A phenylalanine lay on a strand of the target, with side chains from all three binding loops of a nanobody gathered around it. That target was a cupin domain-containing protein from Actinomycetes. Every structure and outcome I'll describe was computed, and none was measured at the bench.

The target sequence: MRTLALRGGARVAVVPAEWCDAFGVVIRGRVQLELRDSEPGPILGRGAGFWLRGTGVRALRNPGRRTAKVRVVTPGPARSPASRGTL

The starting nanobody: EVQLLESGGGEVQPGGSLRLSCAASGFTDPIVLMSWYRQAPGKQREWVSTINSRGTTYYAESVKGRFTISRDNAKNTLYLQMSSLRAEDTAVYYCATLAMTRRGGDPGFTFYWGQGTLVTVKP

Co-folded model of the target and the binder:
Amino acid sequence: MRTLALRGGARVAVVPAEWCDAFGVVIRGRVQLELRDSEPGPILGRGAGFWLRGTGVRALRNPGRRTAKVRVVTPGPARSPASRGTL
Amino acid sequence: EVQLLESGGGEVQPGGSLRLSCAASGFTDPIVLMSWYRQAPGKQREWVSTINSRGTTYYAESVKGRFTISRDNAKNTLYLQMSSLRAEDTAVYYCATLAMTRRGGDPGFTFYWGQGTLVTVKP
Repeated sequence: MRTLALRGGARVAVVPAEWCDAFGVVIRGRVQLELRDSEPGPILGRGAGFWLRGTGVRALRNPGRRTAKVRVVTPGPARSPASRGTL
Repeated sequence: EVQLLESGGGEVQPGGSLRLSCAASGFTDPIVLMSWYRQAPGKQREWVSTINSRGTTYYAESVKGRFTISRDNAKNTLYLQMSSLRAEDTAVYYCATLAMTRRGGDPGFTFYWGQGTLVTVKP
């Protein structure tokens, strides 16, 4: 489980291979999803989850001044339906 | 105790429709995502659809335009409306949730799975 930090005003390009089957969850600050052609998408605050694979999102942007943080969450193995996954 | 209970599975002919439900109970932490997964015989479990706490929806390409995920917050129930069903949609469908714990310094995350409901699309 890893955390992305975005300084105020930062933009991080979405690389599809790095996200695969992962969710993002905003754990600090706010993150704006950026669509193709730099079209602004929704702004997500703490506790908001998102999915990127196949969505057309091209980048994550921090529209604020304070560092934003996103937790990258991968579900547990596909063969563990009866157990809780701790991330 | 956290529980996820799927229902609504059954047999259907190609082109038919089914609505799956997932009743969530026992959660004390905020749920940030609710998802459907499926596992066909002899295959790995695959992601189908996700809805977040703001109501934004995401779909696997194989189900776009045919399946609709939704959530009833008052009943804490997740739904999957499946239409135009095909033989390749035959699988056990699992409800899953991601909860965010508030305890400690940095937030933690717990991923919960249901036991599944079988959908069979007759050849």

I'll number each chain sequentially, without an antibody scheme. The phenylalanine was target F23, and its partners were binder L33 in CDR1, T50 in CDR2 and F111 in CDR3. Every mutation was in the binder, and each mutant was compared with its parent, the best design up to that point.

In models of the complex, the N52S and D106P double mutant bound less favorably than the parent. In CDR2, N52 had hydrogen-bonded to the backbone of target G49, while D106 in CDR3 had only grazed target R71. The mutant could not be placed reliably. Serine may have been too short, or proline may have strained the loop.

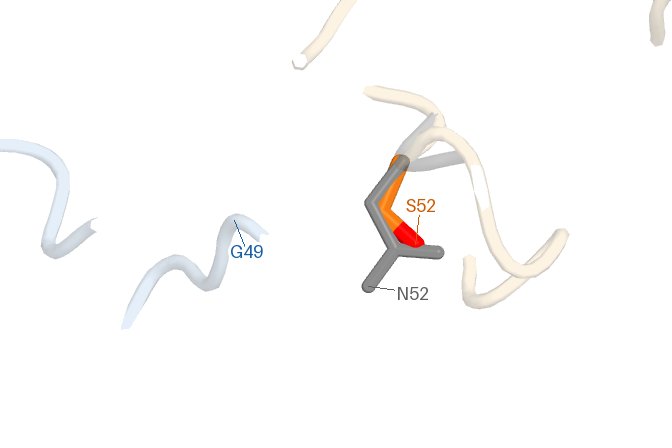
N52S is laid onto the parent's pose, with the old side chain gray, the new one orange and target G49 blue. Throughout, dashed lines are the polar contacts of just the one model drawn; the text follows the consensus of the predictions, so the two can differ.

Honestly, the F109D mutant looked like a step backward in predicted binding. F109, in CDR3, had rested against target V25, I27, R71, V73 and L87, and shared a backbone hydrogen bond with L87. Aspartate gave no dependable pose. Presumably a small, charged group was a poor match for that largely greasy patch.

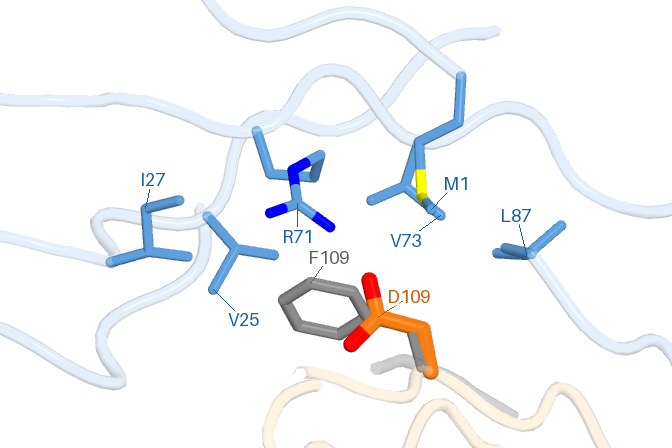
F109D is overlaid on the parent's pose near target V25, I27, R71 and V73.

The binder with F109Y was a weaker predicted hit than the parent. Tyrosine kept the ring that had covered target V25, I27 and V73 and added only a hydroxyl, yet the binding mode became uncertain. Perhaps that hydroxyl lacked room or a hydrogen-bonding partner.

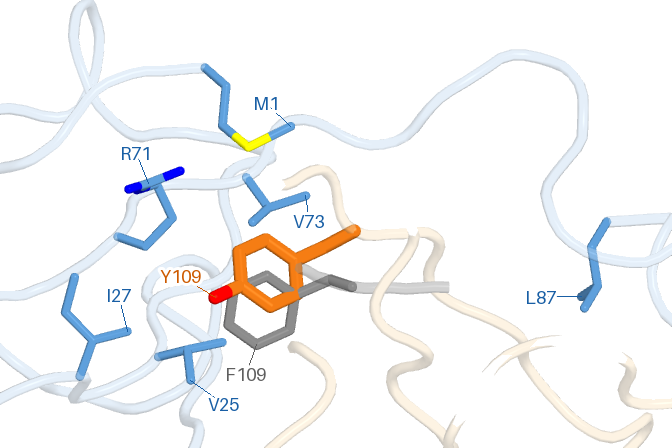
F109Y appears with target V25, I27, R71 and V73.

When F109Q was applied, computed binding went down. Glutamine replaced the ring on the same hydrophobic patch with a flexible, polar amide, and no clear arrangement emerged. Since this side chain was neutral, charge alone seemed unlikely to explain the losses here.

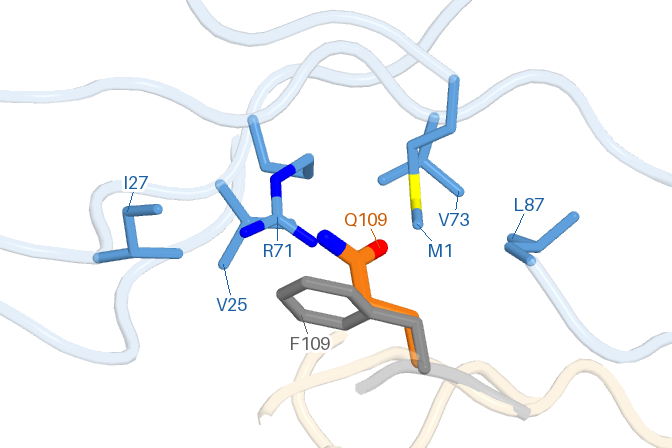
F109Q is superimposed on the parent's pose beside target V25, I27, R71 and V73.

With L33Y, the modelled complex seemed more loosely bound. Binder L33 had nestled against target F23 and G49, whereas the tyrosine mutant had no trustworthy placement. My guess is that a larger, rigid side chain crowded the spot where CDR1 met the target's strands.

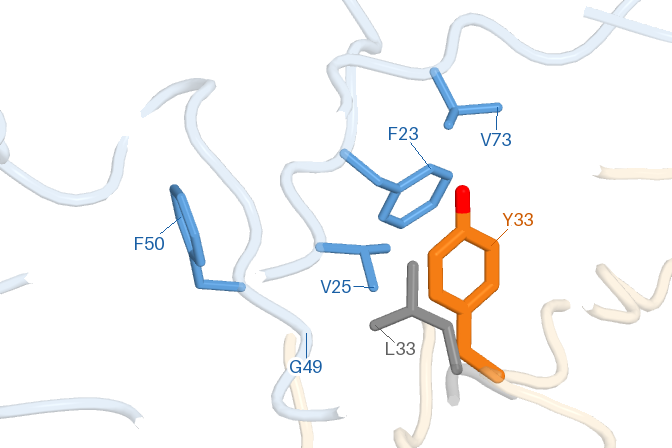
Binder L33Y is shown among target F23, V25, G49, F50 and V73.

In the computed complex, the S53D mutant bound about as favorably as the parent, which was retained. Serine and aspartate alike just brushed target G47 and A48 from CDR2, so the new charge had no evident partner. Binder W113 picked up a contact with target A78, without a clear overall benefit.

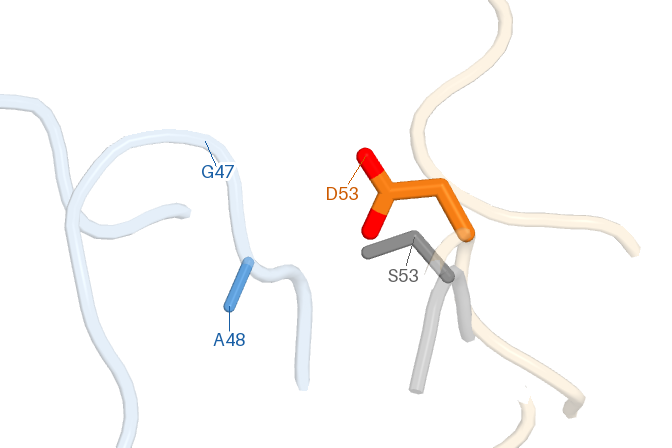
S53D sits beside target G47 and A48.

Frankly, the mutant combining T28N and F109Y looked like a setback in the predictions. T28, in CDR1, had made no lasting target contact, while F109 had covered the patch around target V25 and I27. The new pose was uncertain. F109Y had already lost on its own, and T28N did not rescue it.

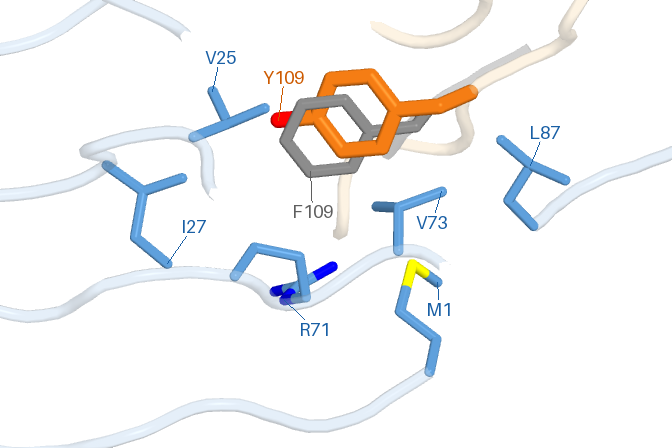
F109Y from the double mutant is drawn with target V25, I27, R71 and V73.

The binder carrying F109R came out as a weaker hit than the parent in the modelling. Arginine brought a positive charge to a position that had touched target R71 and its hydrophobic neighbors, and the mutant found no reliable fit. Every replacement for F109 had added polarity and lost, suggesting that the patch preferred a nonpolar partner.

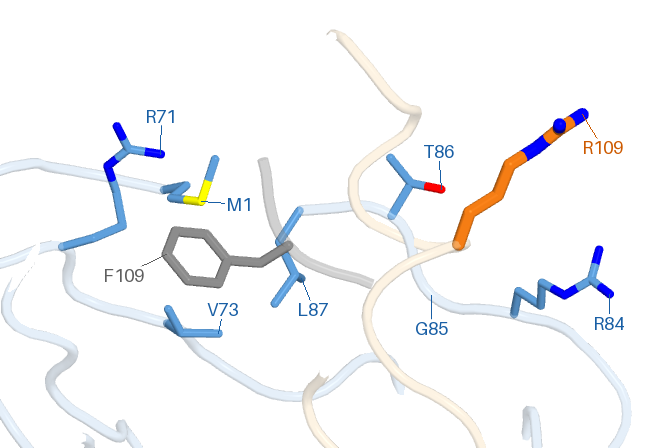
F109R is placed on the parent's pose near target R71, V73, R84 and L87.

Once M100T was introduced, predicted binding fell. M100 had reached from CDR3 to lie against target G47, and with threonine the complex was poorly defined. A short, branched side chain may have been unable to span that gap.

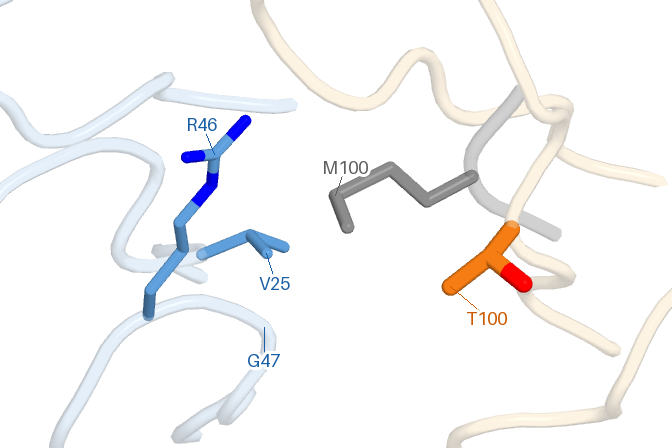
M100T is seen with target V25, R46 and G47.

With N52Y, the predicted complex seemed less tightly held. The mutation removed the small amide at a position that had hydrogen-bonded to the backbone of target G49, and no convincing pose remained. Together with the earlier serine mutant, this suggested that asparagine's size and polarity suited the spot, although only tyrosine was tested alone.

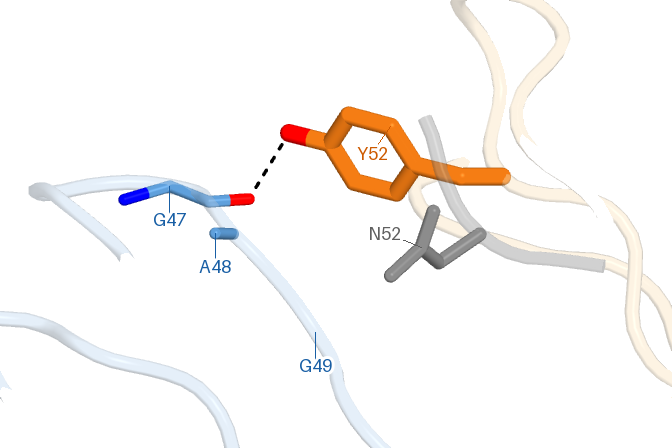
N52Y is shown next to target G47, A48 and G49.

In the predictions, the Y58L and T110D double mutant bound about as well as the parent, and the parent stayed. Y58, in CDR2, had leaned on target F50, W51 and T55, and T110, in CDR3, on target R84. The mutant's geometry was too uncertain for contacts to explain the tie.

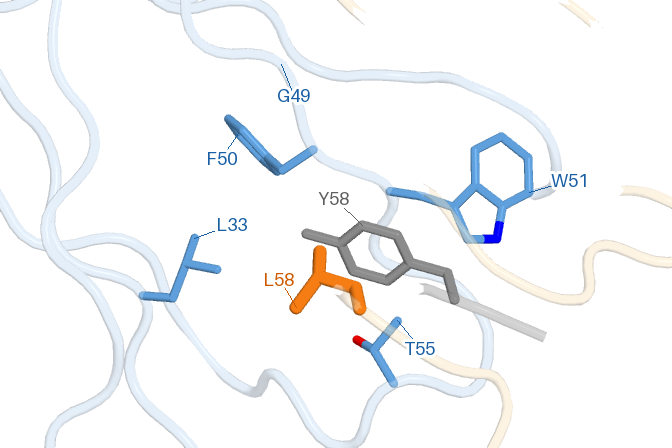
Y58L appears beside target F50, W51 and T55.

The L33I mutant honestly looked like a wash in computed binding, and it was not kept. Isoleucine touched target F23 and G49 just as leucine had, although binder Y58 lost its contact with target T55. Unlike tyrosine, an aliphatic side chain of the same size apparently fitted here.

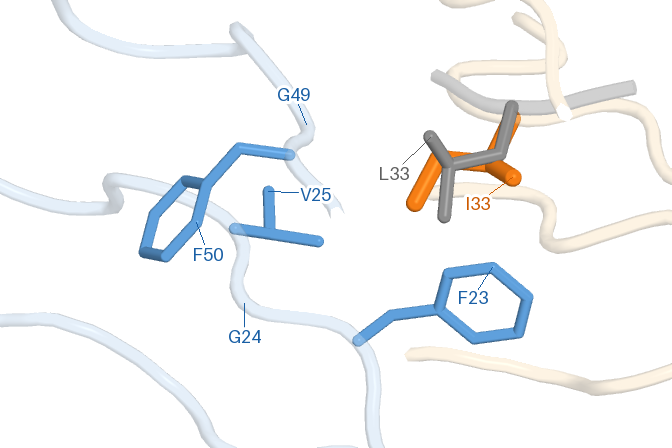
Binder L33I is drawn with target F23, V25, G49 and F50.

The binder with R54Q and T56V was a stronger predicted hit, and it became the new parent. In CDR2, R54 had only skimmed target I43 and A48, and T56 had lacked a stable partner. Now Q54 hydrogen-bonded to the backbone of target I43 and G45 and lay against L44 and A48, while V56 met target P42. Binder S53 and Y58 also gained hydrogen bonds to the target backbone, at G47 and G49 respectively, though Y58 let go of T55. An amide can both donate and accept hydrogen bonds, and valine offers a nonpolar surface to a proline ring, so either mutation or both could have helped.

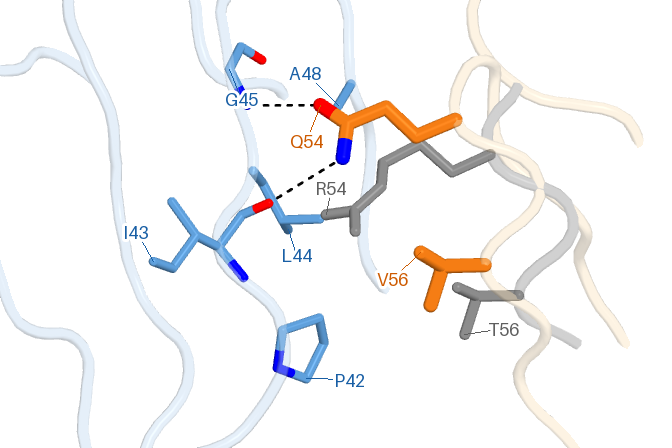
R54Q and T56V are shown with target P42, I43, L44, G45 and A48.

When Y58I was applied to that new parent, modelled binding dropped. Tyrosine had touched target F50 and W51 and hydrogen-bonded to the G49 backbone, but isoleucine reached only target T55. Binder T50 also lost contact with target F23. A branched side chain probably could not replace a flat ring against those aromatic neighbors.

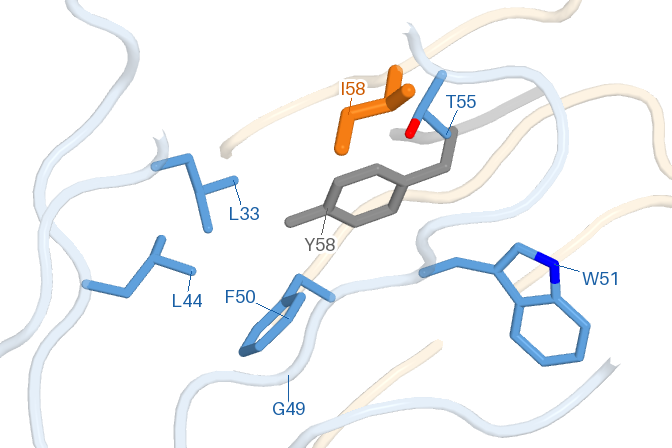
Y58I is seen among target G49, F50, W51 and T55.

With R102D, the computed complex seemed more tightly bound, and the mutation was carried forward. R102, in CDR3, had made no persistent contact, whereas aspartate formed a salt bridge with target R46. Reversing the charge likely turned an idle, perhaps repulsive, position into an attractive one.

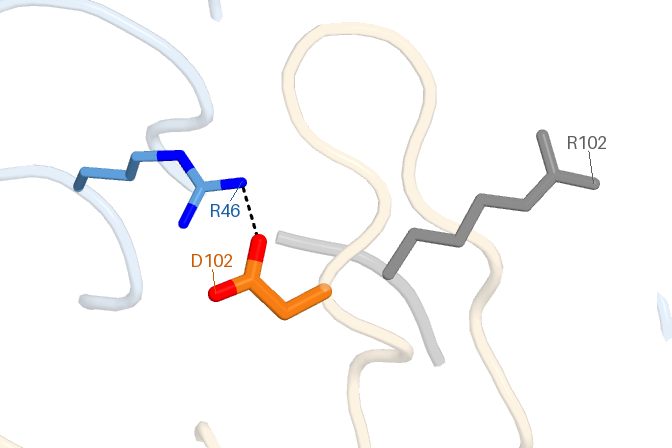
R102D is drawn beside target R46.

In models of the complex, the Y58L and F111W double mutant bound less favorably than the parent. In this parent, Y58 had rested on target L33 and F50, while leucine touched F50, W51 and T55. Tryptophan kept the contacts of F111 with target F23 and P75 and added a hydrogen bond to the T74 backbone. Those contacts did not explain the loss, and neither mutation could be singled out.

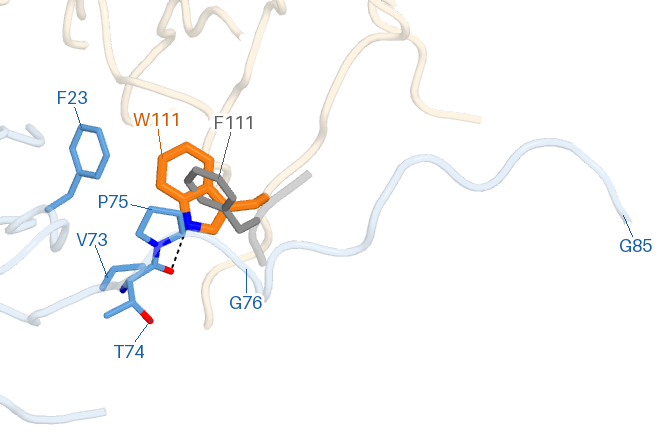
F111W appears with target F23, V73, T74 and P75.

To be frank, the mutant with G105A and F111L looked like a step down in predicted binding. In CDR3, glycine and alanine both merely grazed target I27, but leucine failed to hold the contacts F111 had made with target F23 and P75. Binder L98 gained a contact with F23, while binder T50 lost its own. Losing the ring was a plausible cause, although replacing glycine could also have restricted the loop.

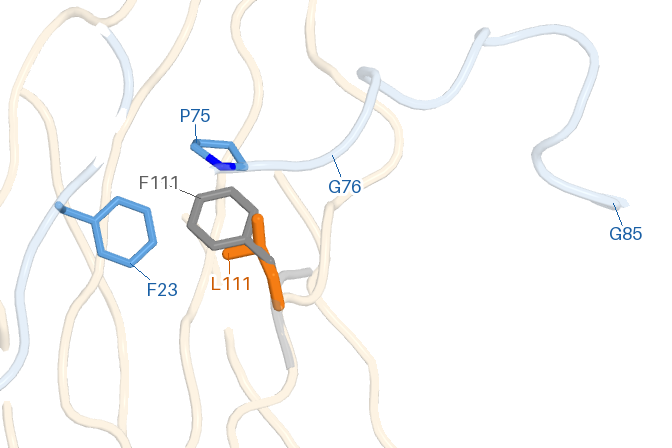
F111L is shown near target F23 and P75.

The binder with Y58F was a stronger hit than the parent in the predictions, and it was kept. Phenylalanine preserved the contacts with target L33 and F50 and added W51. Elsewhere, binder V32 gained a backbone-to-backbone hydrogen bond with target G49, and binder Y37, in the framework, met target F23. Dropping the hydroxyl while keeping the ring may have let the nanobody settle more snugly.

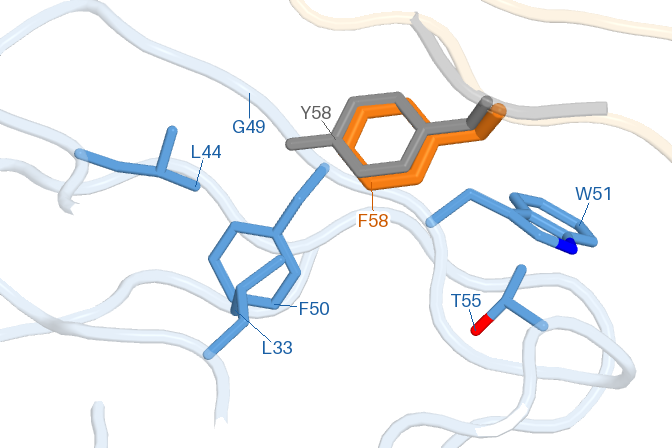
Y58F sits among target L33, F50 and W51.

That mutant was the best design overall. It carried R54Q, T56V, Y58F and R102D, and its predicted binding was far better than the starting nanobody's, with a confidently modelled interface.

The final nanobody: EVQLLESGGGEVQPGGSLRLSCAASGFTDPIVLMSWYRQAPGKQREWVSTINSQGVTFYAESVKGRFTISRDNAKNTLYLQMSSLRAEDTAVYYCATLAMTDRGGDPGFTFYWGQGTLVTVKP

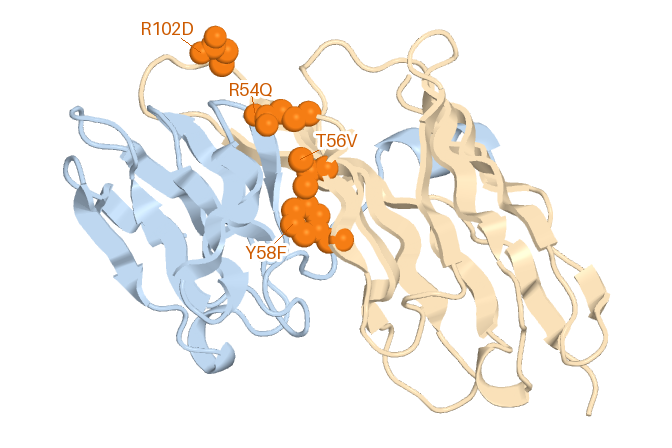
The whole final complex is shown with the target pale blue, the binder pale orange and the mutated side chains as orange spheres.

So what did this target want? The predictions favored phenylalanine at three binder positions: F109 on target V25, I27, R71 and V73, F111 on F23, V73 and P75, and F58 on L33, F50 and W51. The case for F111 rested only on double mutants. They also favored leucine or isoleucine at binder position 33, against target F23, and methionine over threonine at 100, against G47.

Around that nonpolar core, they favored binder N52 and Q54 bonding to the target's backbone, V56 on target P42, tested only together with Q54, and D102 opposite target R46. They argued against polar or charged groups at 109, even a single hydroxyl, against a bulky tyrosine at 33 or 52, and against trading the ring at 58 for isoleucine.